The nanobody covers a patch of a bacterial YbjN domain-containing protein made up mainly of the chain's N-terminus, one face of the helix that follows, and a neighboring loop.

Target sequence: MKIGHLVQIAADLEEAGLIWQPEIGDEVSEKSQPVRVSILVDPQGMTPSELRTTFLWLPTVEQLINQLEARQAILFHAGLELSEKEYCYRTVIRASVGEFEASAQTLRCALALSMRDFLLAKNYAVN

Starting nanobody: QVQLQESGGGLVQPGGSLRLSCAASGSVDSIFAMGWYRQPPGKQREWVATIFDSGFAIYADSVKGRFAISRDNAKNTVYLQMNDLKPEDTAVYYCNAFTDDGQSWGQGTQVTVSS

Computed backbone of the complex, before any changes:
Amino acid sequence: MKIGHLVQIAADLEEAGLIWQPEIGDEVSEKSQPVRVSILVDPQGMTPSELRTTFLWLPTVEQLINQLEARQAILFHAGLELSEKEYCYRTVIRASVGEFEASAQTLRCALALSMRDFLLAKNYAVN
Amino acid sequence: QVQLQESGGGLVQPGGSLRLSCAASGSVDSIFAMGWYRQPPGKQREWVATIFDSGFAIYADSVKGRFAISRDNAKNTVYLQMNDLKPEDTAVYYCNAFTDDGQSWGQGTQVTVSS
């Protein structure tokens, strides 16, 4: 897995407005050392705001689905597909603001990319 | 391999501004984020800011609102614009770059904020 790809998508998700509610067991990347991915096991007295300043949240597939449900959007399609000579994952999110399709080498990255585009479109629809 | 070269350090009065540059060469396509750290006299190196390949930037609390990190993709160069400088900003400033295999560091550039 290319860790830089997942971390970059996670940064995009935060910029698009995904708000992390920190919990023990969450997978995170250190903002000061983005290649350092770990599990949050001890917040060391940090508040949720301090955790968000220190870490990027790397949501799981299940956490991303929960975020879609909270926004009244559905995961319409998720599948392993053959494209050209390579297998890839394709996801489609369906919501009132449109359909958001992405492909990536992992289901997690494909879903996260679709989520990013959904969040960006939702931001523009409100404005 | 990524090589980094910082420039733009110097002596400045409190309240002044400086712009640091960091030019990357070598395997630059493998970089997904670049950042700035600083080492004040007698202290450990501390994080200042990171900019991702997408252009999203994040900052340490101590510099928010005063510093801005940016990048010029055509030049593979990252900048740190430092405004409203304070004596506590005095440090050697290091550029770094992150790849999937680890990180690379520059040699550093001295910033001194003094009357």

Residues are numbered sequentially along each chain, not by an antibody scheme. The target's helix presents Gly4, Val7 and Ala11, then the acidic Asp12, Glu14 and Glu15, while its loop contributes Lys31 through Val35. The binder meets this surface with all three CDRs and two framework residues, Tyr37 and Trp47.

All structures and effects here come from computational prediction, not measurement. Each mutant is made from the best design so far, the incumbent, and compared with it.

## Valine at 56

With valine in place of Phe56 in the binder's CDR2, computed binding goes up. The phenyl ring lies against target Ala11, Glu14 and Glu15; valine keeps Ala11 and Glu15 and trades Glu14 for Asp12. Binder Phe52 also gains contact with target Val7 and Gln8, suggesting that the smaller side chain lets CDR2 settle against the helix. This mutant becomes the incumbent.

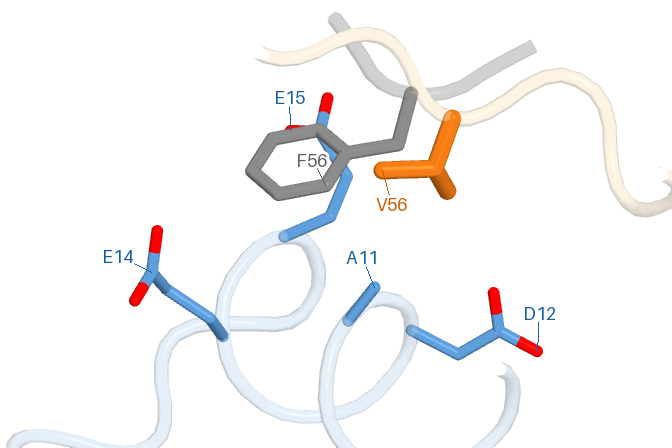
Valine (orange) in place of Phe56 (gray), with target Ala11, Asp12, Glu14 and Glu15 (blue). Throughout, dashed lines are the polar contacts of just the one model drawn; the text counts only contacts that most of the models share.

## Histidine at 56

Histidine in place of Val56 is predicted to destabilize the complex greatly. It forms hydrogen bonds to target Glu14 and Glu15 but loses valine's contact with Asp12. The new bonds may not repay the cost of displacing water and accommodating a ring.

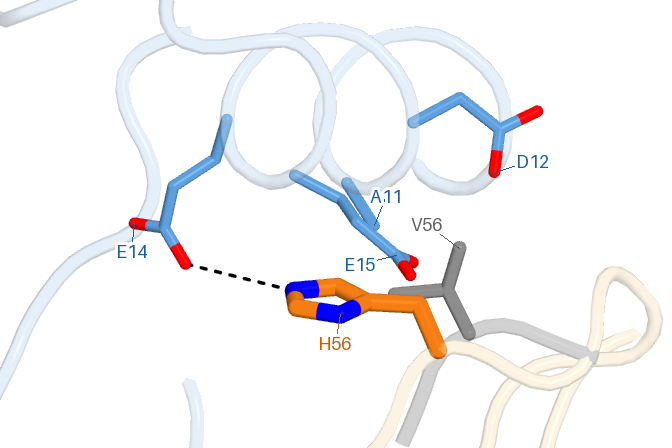
Histidine in place of Val56, with target Ala11, Asp12, Glu14 and Glu15.

## Histidine at 103

Computed binding falls sharply with histidine in place of Gln103 in the binder's CDR3. The mutant cannot be placed reliably on the target. In the incumbent, glutamine only grazes target Gln33, so the contacts do not explain the loss.

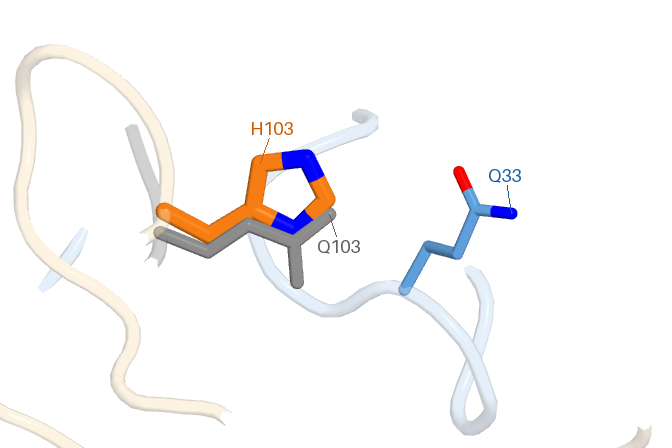
Histidine in place of Gln103, with target Gln33.

## Glutamate at 100

Glutamate in place of Asp100, also in CDR3, is computed to be unfavorable. Aspartate rests against target Lys2 and hydrogen-bonds to the backbone of Ile3 and Gly4, at the start of the helix, where free amide groups suit a carboxylate. Glutamate keeps these interactions and adds packing against Ile3, so the cost may lie in ordering its longer side chain.

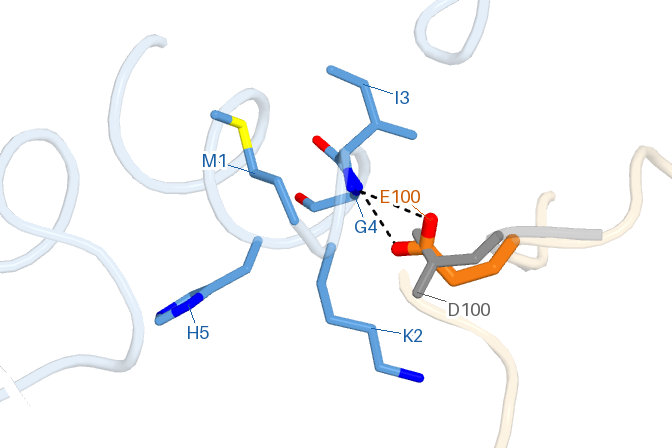
Glutamate in place of Asp100, with target Met1 through His5.

## Aspartate at 103

Aspartate in place of Gln103 leaves computed binding essentially unchanged. Both side chains merely brush target Gln33, and the added charge finds no evident partner. The incumbent keeps glutamine.

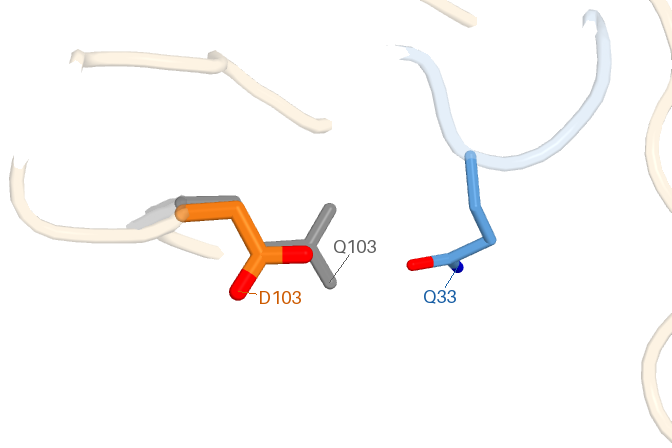
Aspartate in place of Gln103, with target Gln33.

## Tyrosine at 98

The mutant with tyrosine in place of Phe98 in CDR3 is expected to be a weaker binder. Phenylalanine covers target Gln33, Pro34 and Val35, whereas tyrosine misses Gln33. Binder Phe32 also loses target Pro34, and binder Asp100 loses its bond to the target's Ile3 backbone. Making room for the hydroxyl apparently disturbs the neighbors.

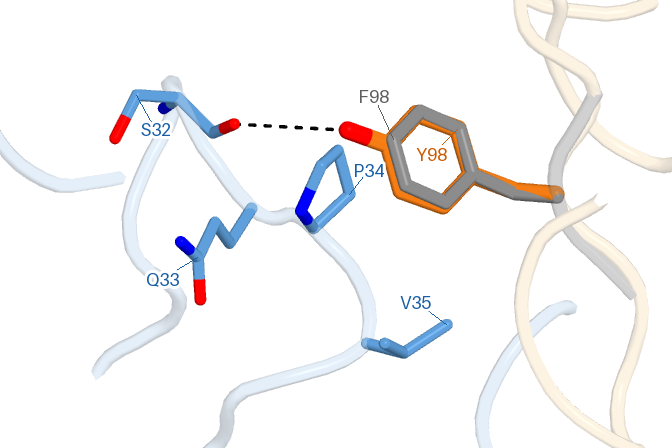
Tyrosine in place of Phe98, with target Ser32 through Val35.

## Isoleucine at 100

Isoleucine in place of Asp100 is computed to be highly unfavorable, and no dependable binding geometry emerges. A hydrocarbon side chain cannot accept hydrogen bonds from the backbone of target Ile3 and Gly4, which probably removes an anchor.

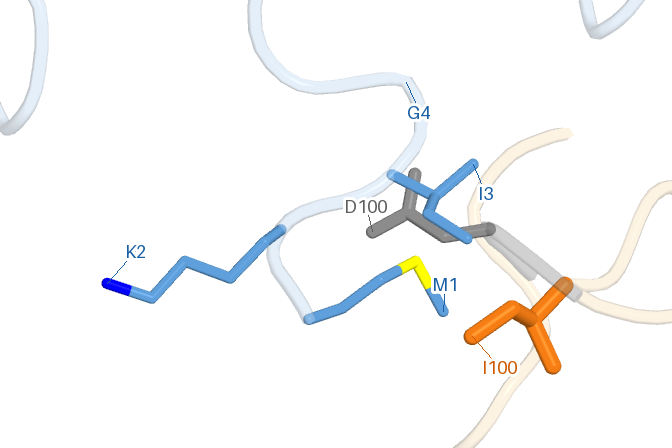
Isoleucine in place of Asp100, with target Met1 through Gly4.

## Arginine at 32

With arginine in place of Phe32 in the binder's CDR1, computed binding drops steeply. The phenyl ring lies over target Gly4, Pro34 and Val35, bridging helix and loop. The mutant's placement is uncertain, but a charged group seems poorly suited to this nonpolar surface.

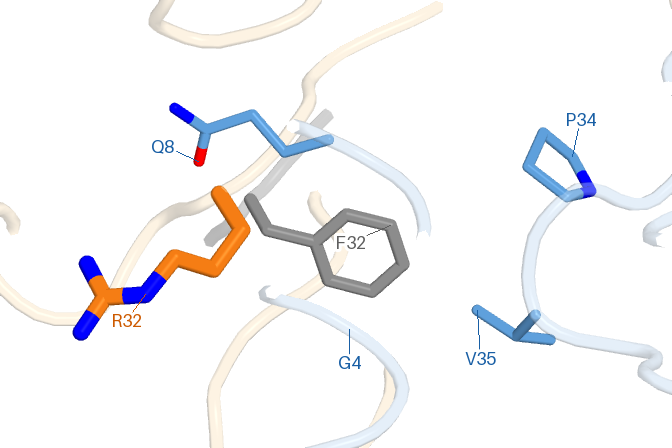
Arginine in place of Phe32, with target Gly4, Gln8, Pro34 and Val35.

## Tyrosine at 32

Tyrosine in place of Phe32 is predicted to destabilize the complex severely, leaving its arrangement unresolved. Since only a hydroxyl is added, the site around target Gly4, Pro34 and Val35 may tolerate little extra length or polarity.

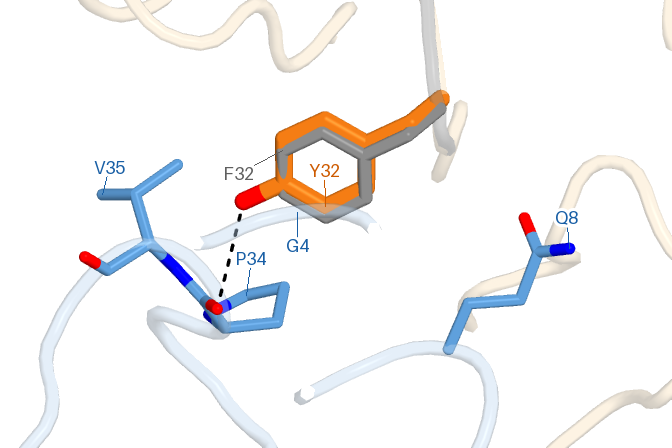
Tyrosine in place of Phe32, with target Gly4, Gln8, Pro34 and Val35.

## Isoleucine at 56

Isoleucine in place of Val56 is expected to give a much weaker binder. Of valine's target partners, Ala11, Asp12 and Glu15, only Glu15 remains. A new backbone hydrogen bond from binder Ser54 to target Gln8 does not compensate. One extra carbon may be enough to shift CDR2 on the helix.

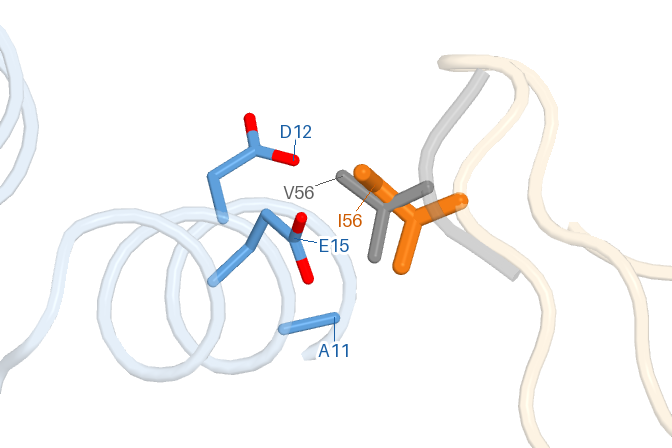
Isoleucine in place of Val56, with target Ala11, Asp12 and Glu15.

## Threonine at 53

Threonine in place of Asp53 in the binder's CDR2 is predicted to stabilize the complex. Aspartate hydrogen-bonds to target Gln8 through its backbone, whereas threonine uses its side chain. Removing a negative charge near an acidic helix may also help. The new incumbent carries Thr53 and Val56.

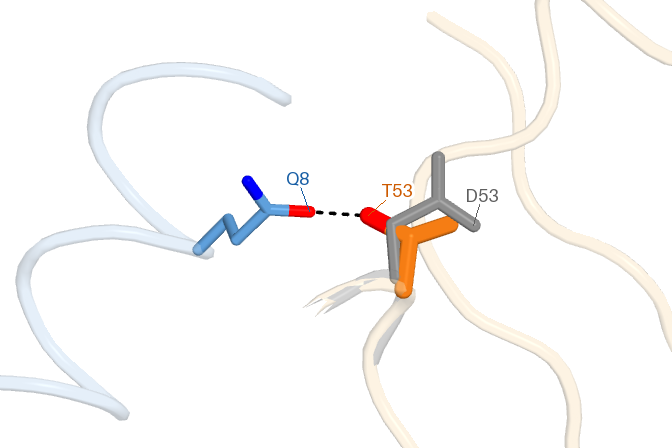
Threonine in place of Asp53, with target Gln8.

## Isoleucine at 56, with Thr53

On this background, isoleucine in place of Val56 sends computed binding down, though less steeply than before. It now retains target Ala11, Asp12 and Glu15, and binder Thr53 gains a backbone hydrogen bond to target Gln8. These contacts do not account for the loss, although it fits a preference for a compact side chain.

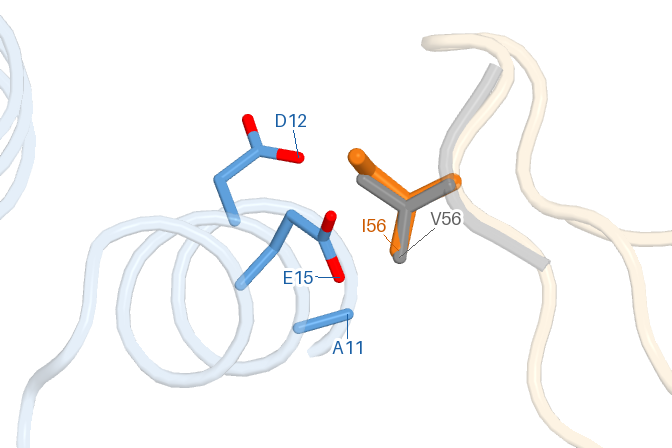
Isoleucine in place of Val56, with target Ala11, Asp12 and Glu15.

## Serine at 100

Serine in place of Asp100 is computed to be strongly unfavorable. It touches only target Met1, giving up Lys2 and the backbone bonds to Ile3 and Gly4. A short, neutral hydroxyl appears unable to cap the helix as the carboxylate does.

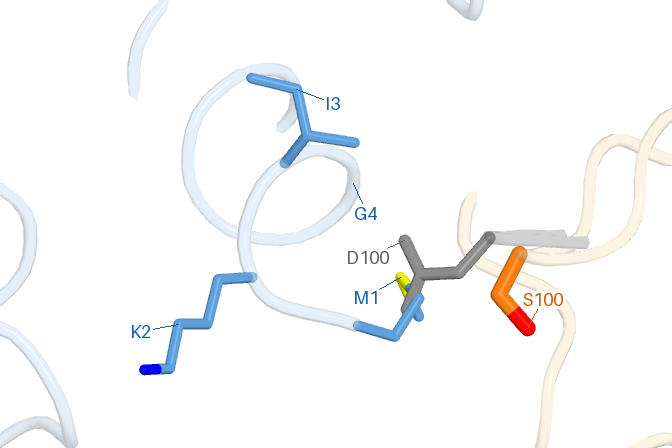
Serine in place of Asp100, with target Met1 through Gly4.

## Proline at 98

A far weaker binder is expected with proline in place of Phe98, and the modelled complex is unreliable. Proline removes the aromatic surface that covers target Gln33, Pro34 and Val35, and it may also distort the CDR3 backbone.

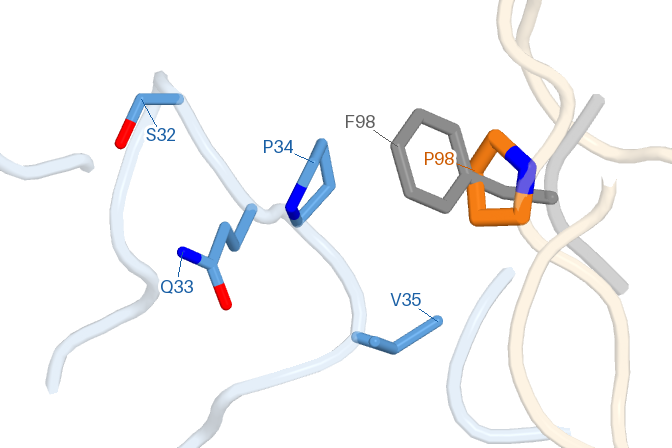
Proline in place of Phe98, with target Ser32 through Val35.

## Isoleucine at 32

Computed binding goes down markedly with isoleucine in place of Phe32. In this incumbent the ring reaches target Gly4, Val7, Pro34 and Val35, but isoleucine reaches only Gly4. Hydrophobicity alone seems insufficient without the span of the ring.

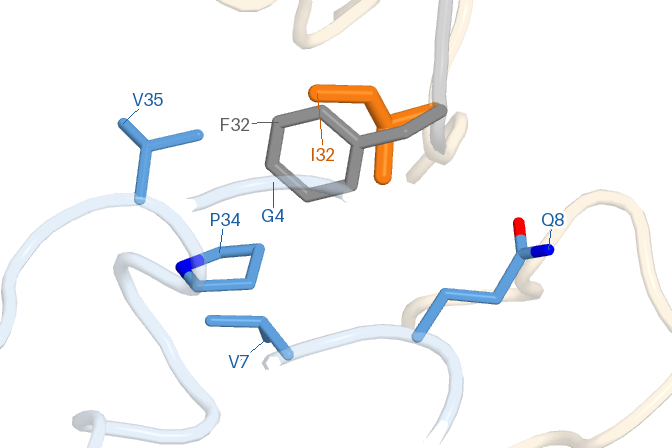
Isoleucine in place of Phe32, with target Gly4, Val7, Pro34 and Val35.

## Leucine at 52

Leucine in place of Phe52 in CDR2 is predicted to destabilize the complex greatly, with no trustworthy orientation for the mutant. Phenylalanine contacts the target's helix at Val7, Gln8 and Ala11, its loop at Pro34 and a strand at Leu56. Leucine is probably too small, or too differently shaped, to fill this junction.

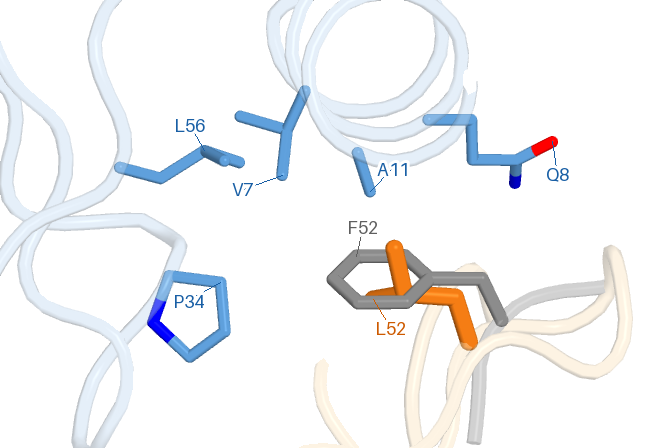
Leucine in place of Phe52, with target Val7, Gln8, Ala11, Pro34 and Leu56.

## Tyrosine at 32, with Thr53

Tyrosine in place of Phe32 is again computed to be very unfavorable. This time its contacts can be read: it lies against target Gly4, Val7 and Val35 and hydrogen-bonds to the backbone of Pro34 and Val35. However, its packing against Pro34 is lost, as is that of binder Phe98 against target Gln33. Satisfying the hydroxyl seems to spoil the close fit.

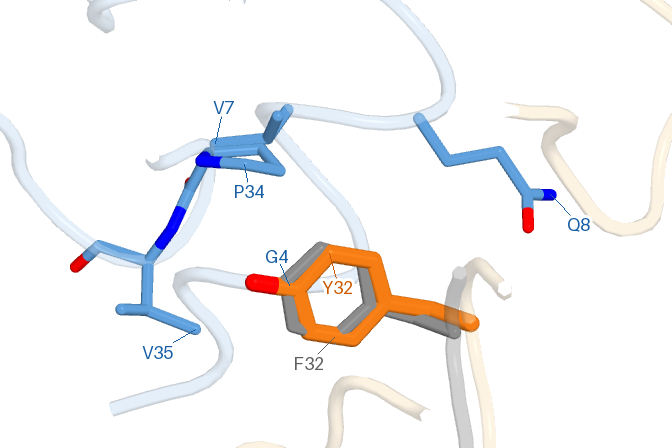
Tyrosine in place of Phe32, with target Gly4, Val7, Pro34 and Val35.

## Phenylalanine at 58

With phenylalanine in place of Ile58 in CDR2, computed binding goes up sharply. Isoleucine touches only target Lys31; the ring keeps that contact and extends to Ala11 and Glu14. It probably gains by bridging loop and helix, covering the alanine methyl and the hydrocarbon portions of the charged side chains. This mutant becomes the incumbent.

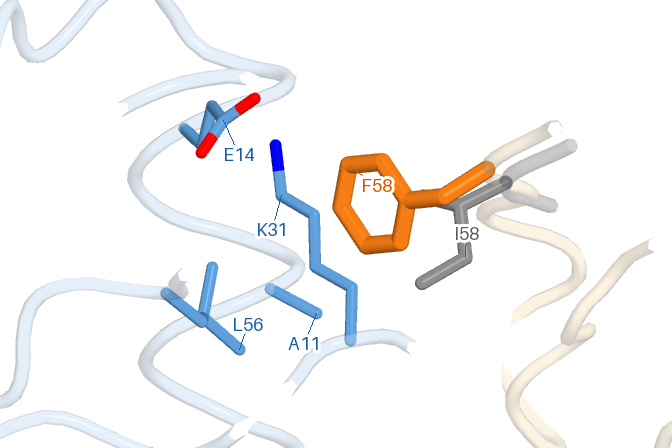
Phenylalanine in place of Ile58, with target Ala11, Glu14, Lys31 and Leu56.

## What the surface favors

The best design combines Thr53, Val56 and Phe58 and is expected to be a much stronger binder than the starting nanobody, with a confidently predicted interface.

Final nanobody: QVQLQESGGGLVQPGGSLRLSCAASGSVDSIFAMGWYRQPPGKQREWVATIFTSGVAFYADSVKGRFAISRDNAKNTVYLQMNDLKPEDTAVYYCNAFTDDGQSWGQGTQVTVSS

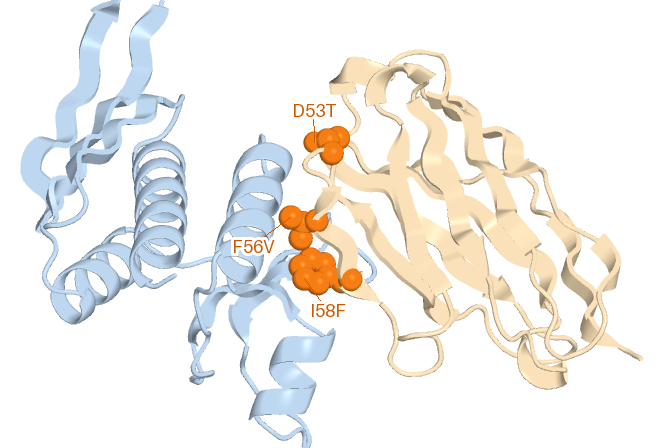
The final complex, with the target pale blue, the binder pale orange and the substituted side chains as orange spheres.

The predictions favor phenylalanines at binder positions 32, 52 and 58, spanning the target's helix and loop, and another at 98 covering the loop. Position 100 is best served by aspartate, which bonds to the backbone at the start of the helix. Farther along, binder Thr53 and Ser54 offer small hydroxyl side chains to target Gln8 and Asp12, and compact valine suits binder position 56. Binder Tyr37, Trp47 and Thr50 also engage the target loop, though no mutant tests them.

The predictions disfavor ring hydroxyls at binder positions 32 and 98, nonaromatic replacements at 32, 52 and 98, side chains larger than valine at 56, longer or uncharged ones at 100, and histidine at 103. On this surface they reward close-fitting packing, and hydrogen bonds gained at its expense are best avoided.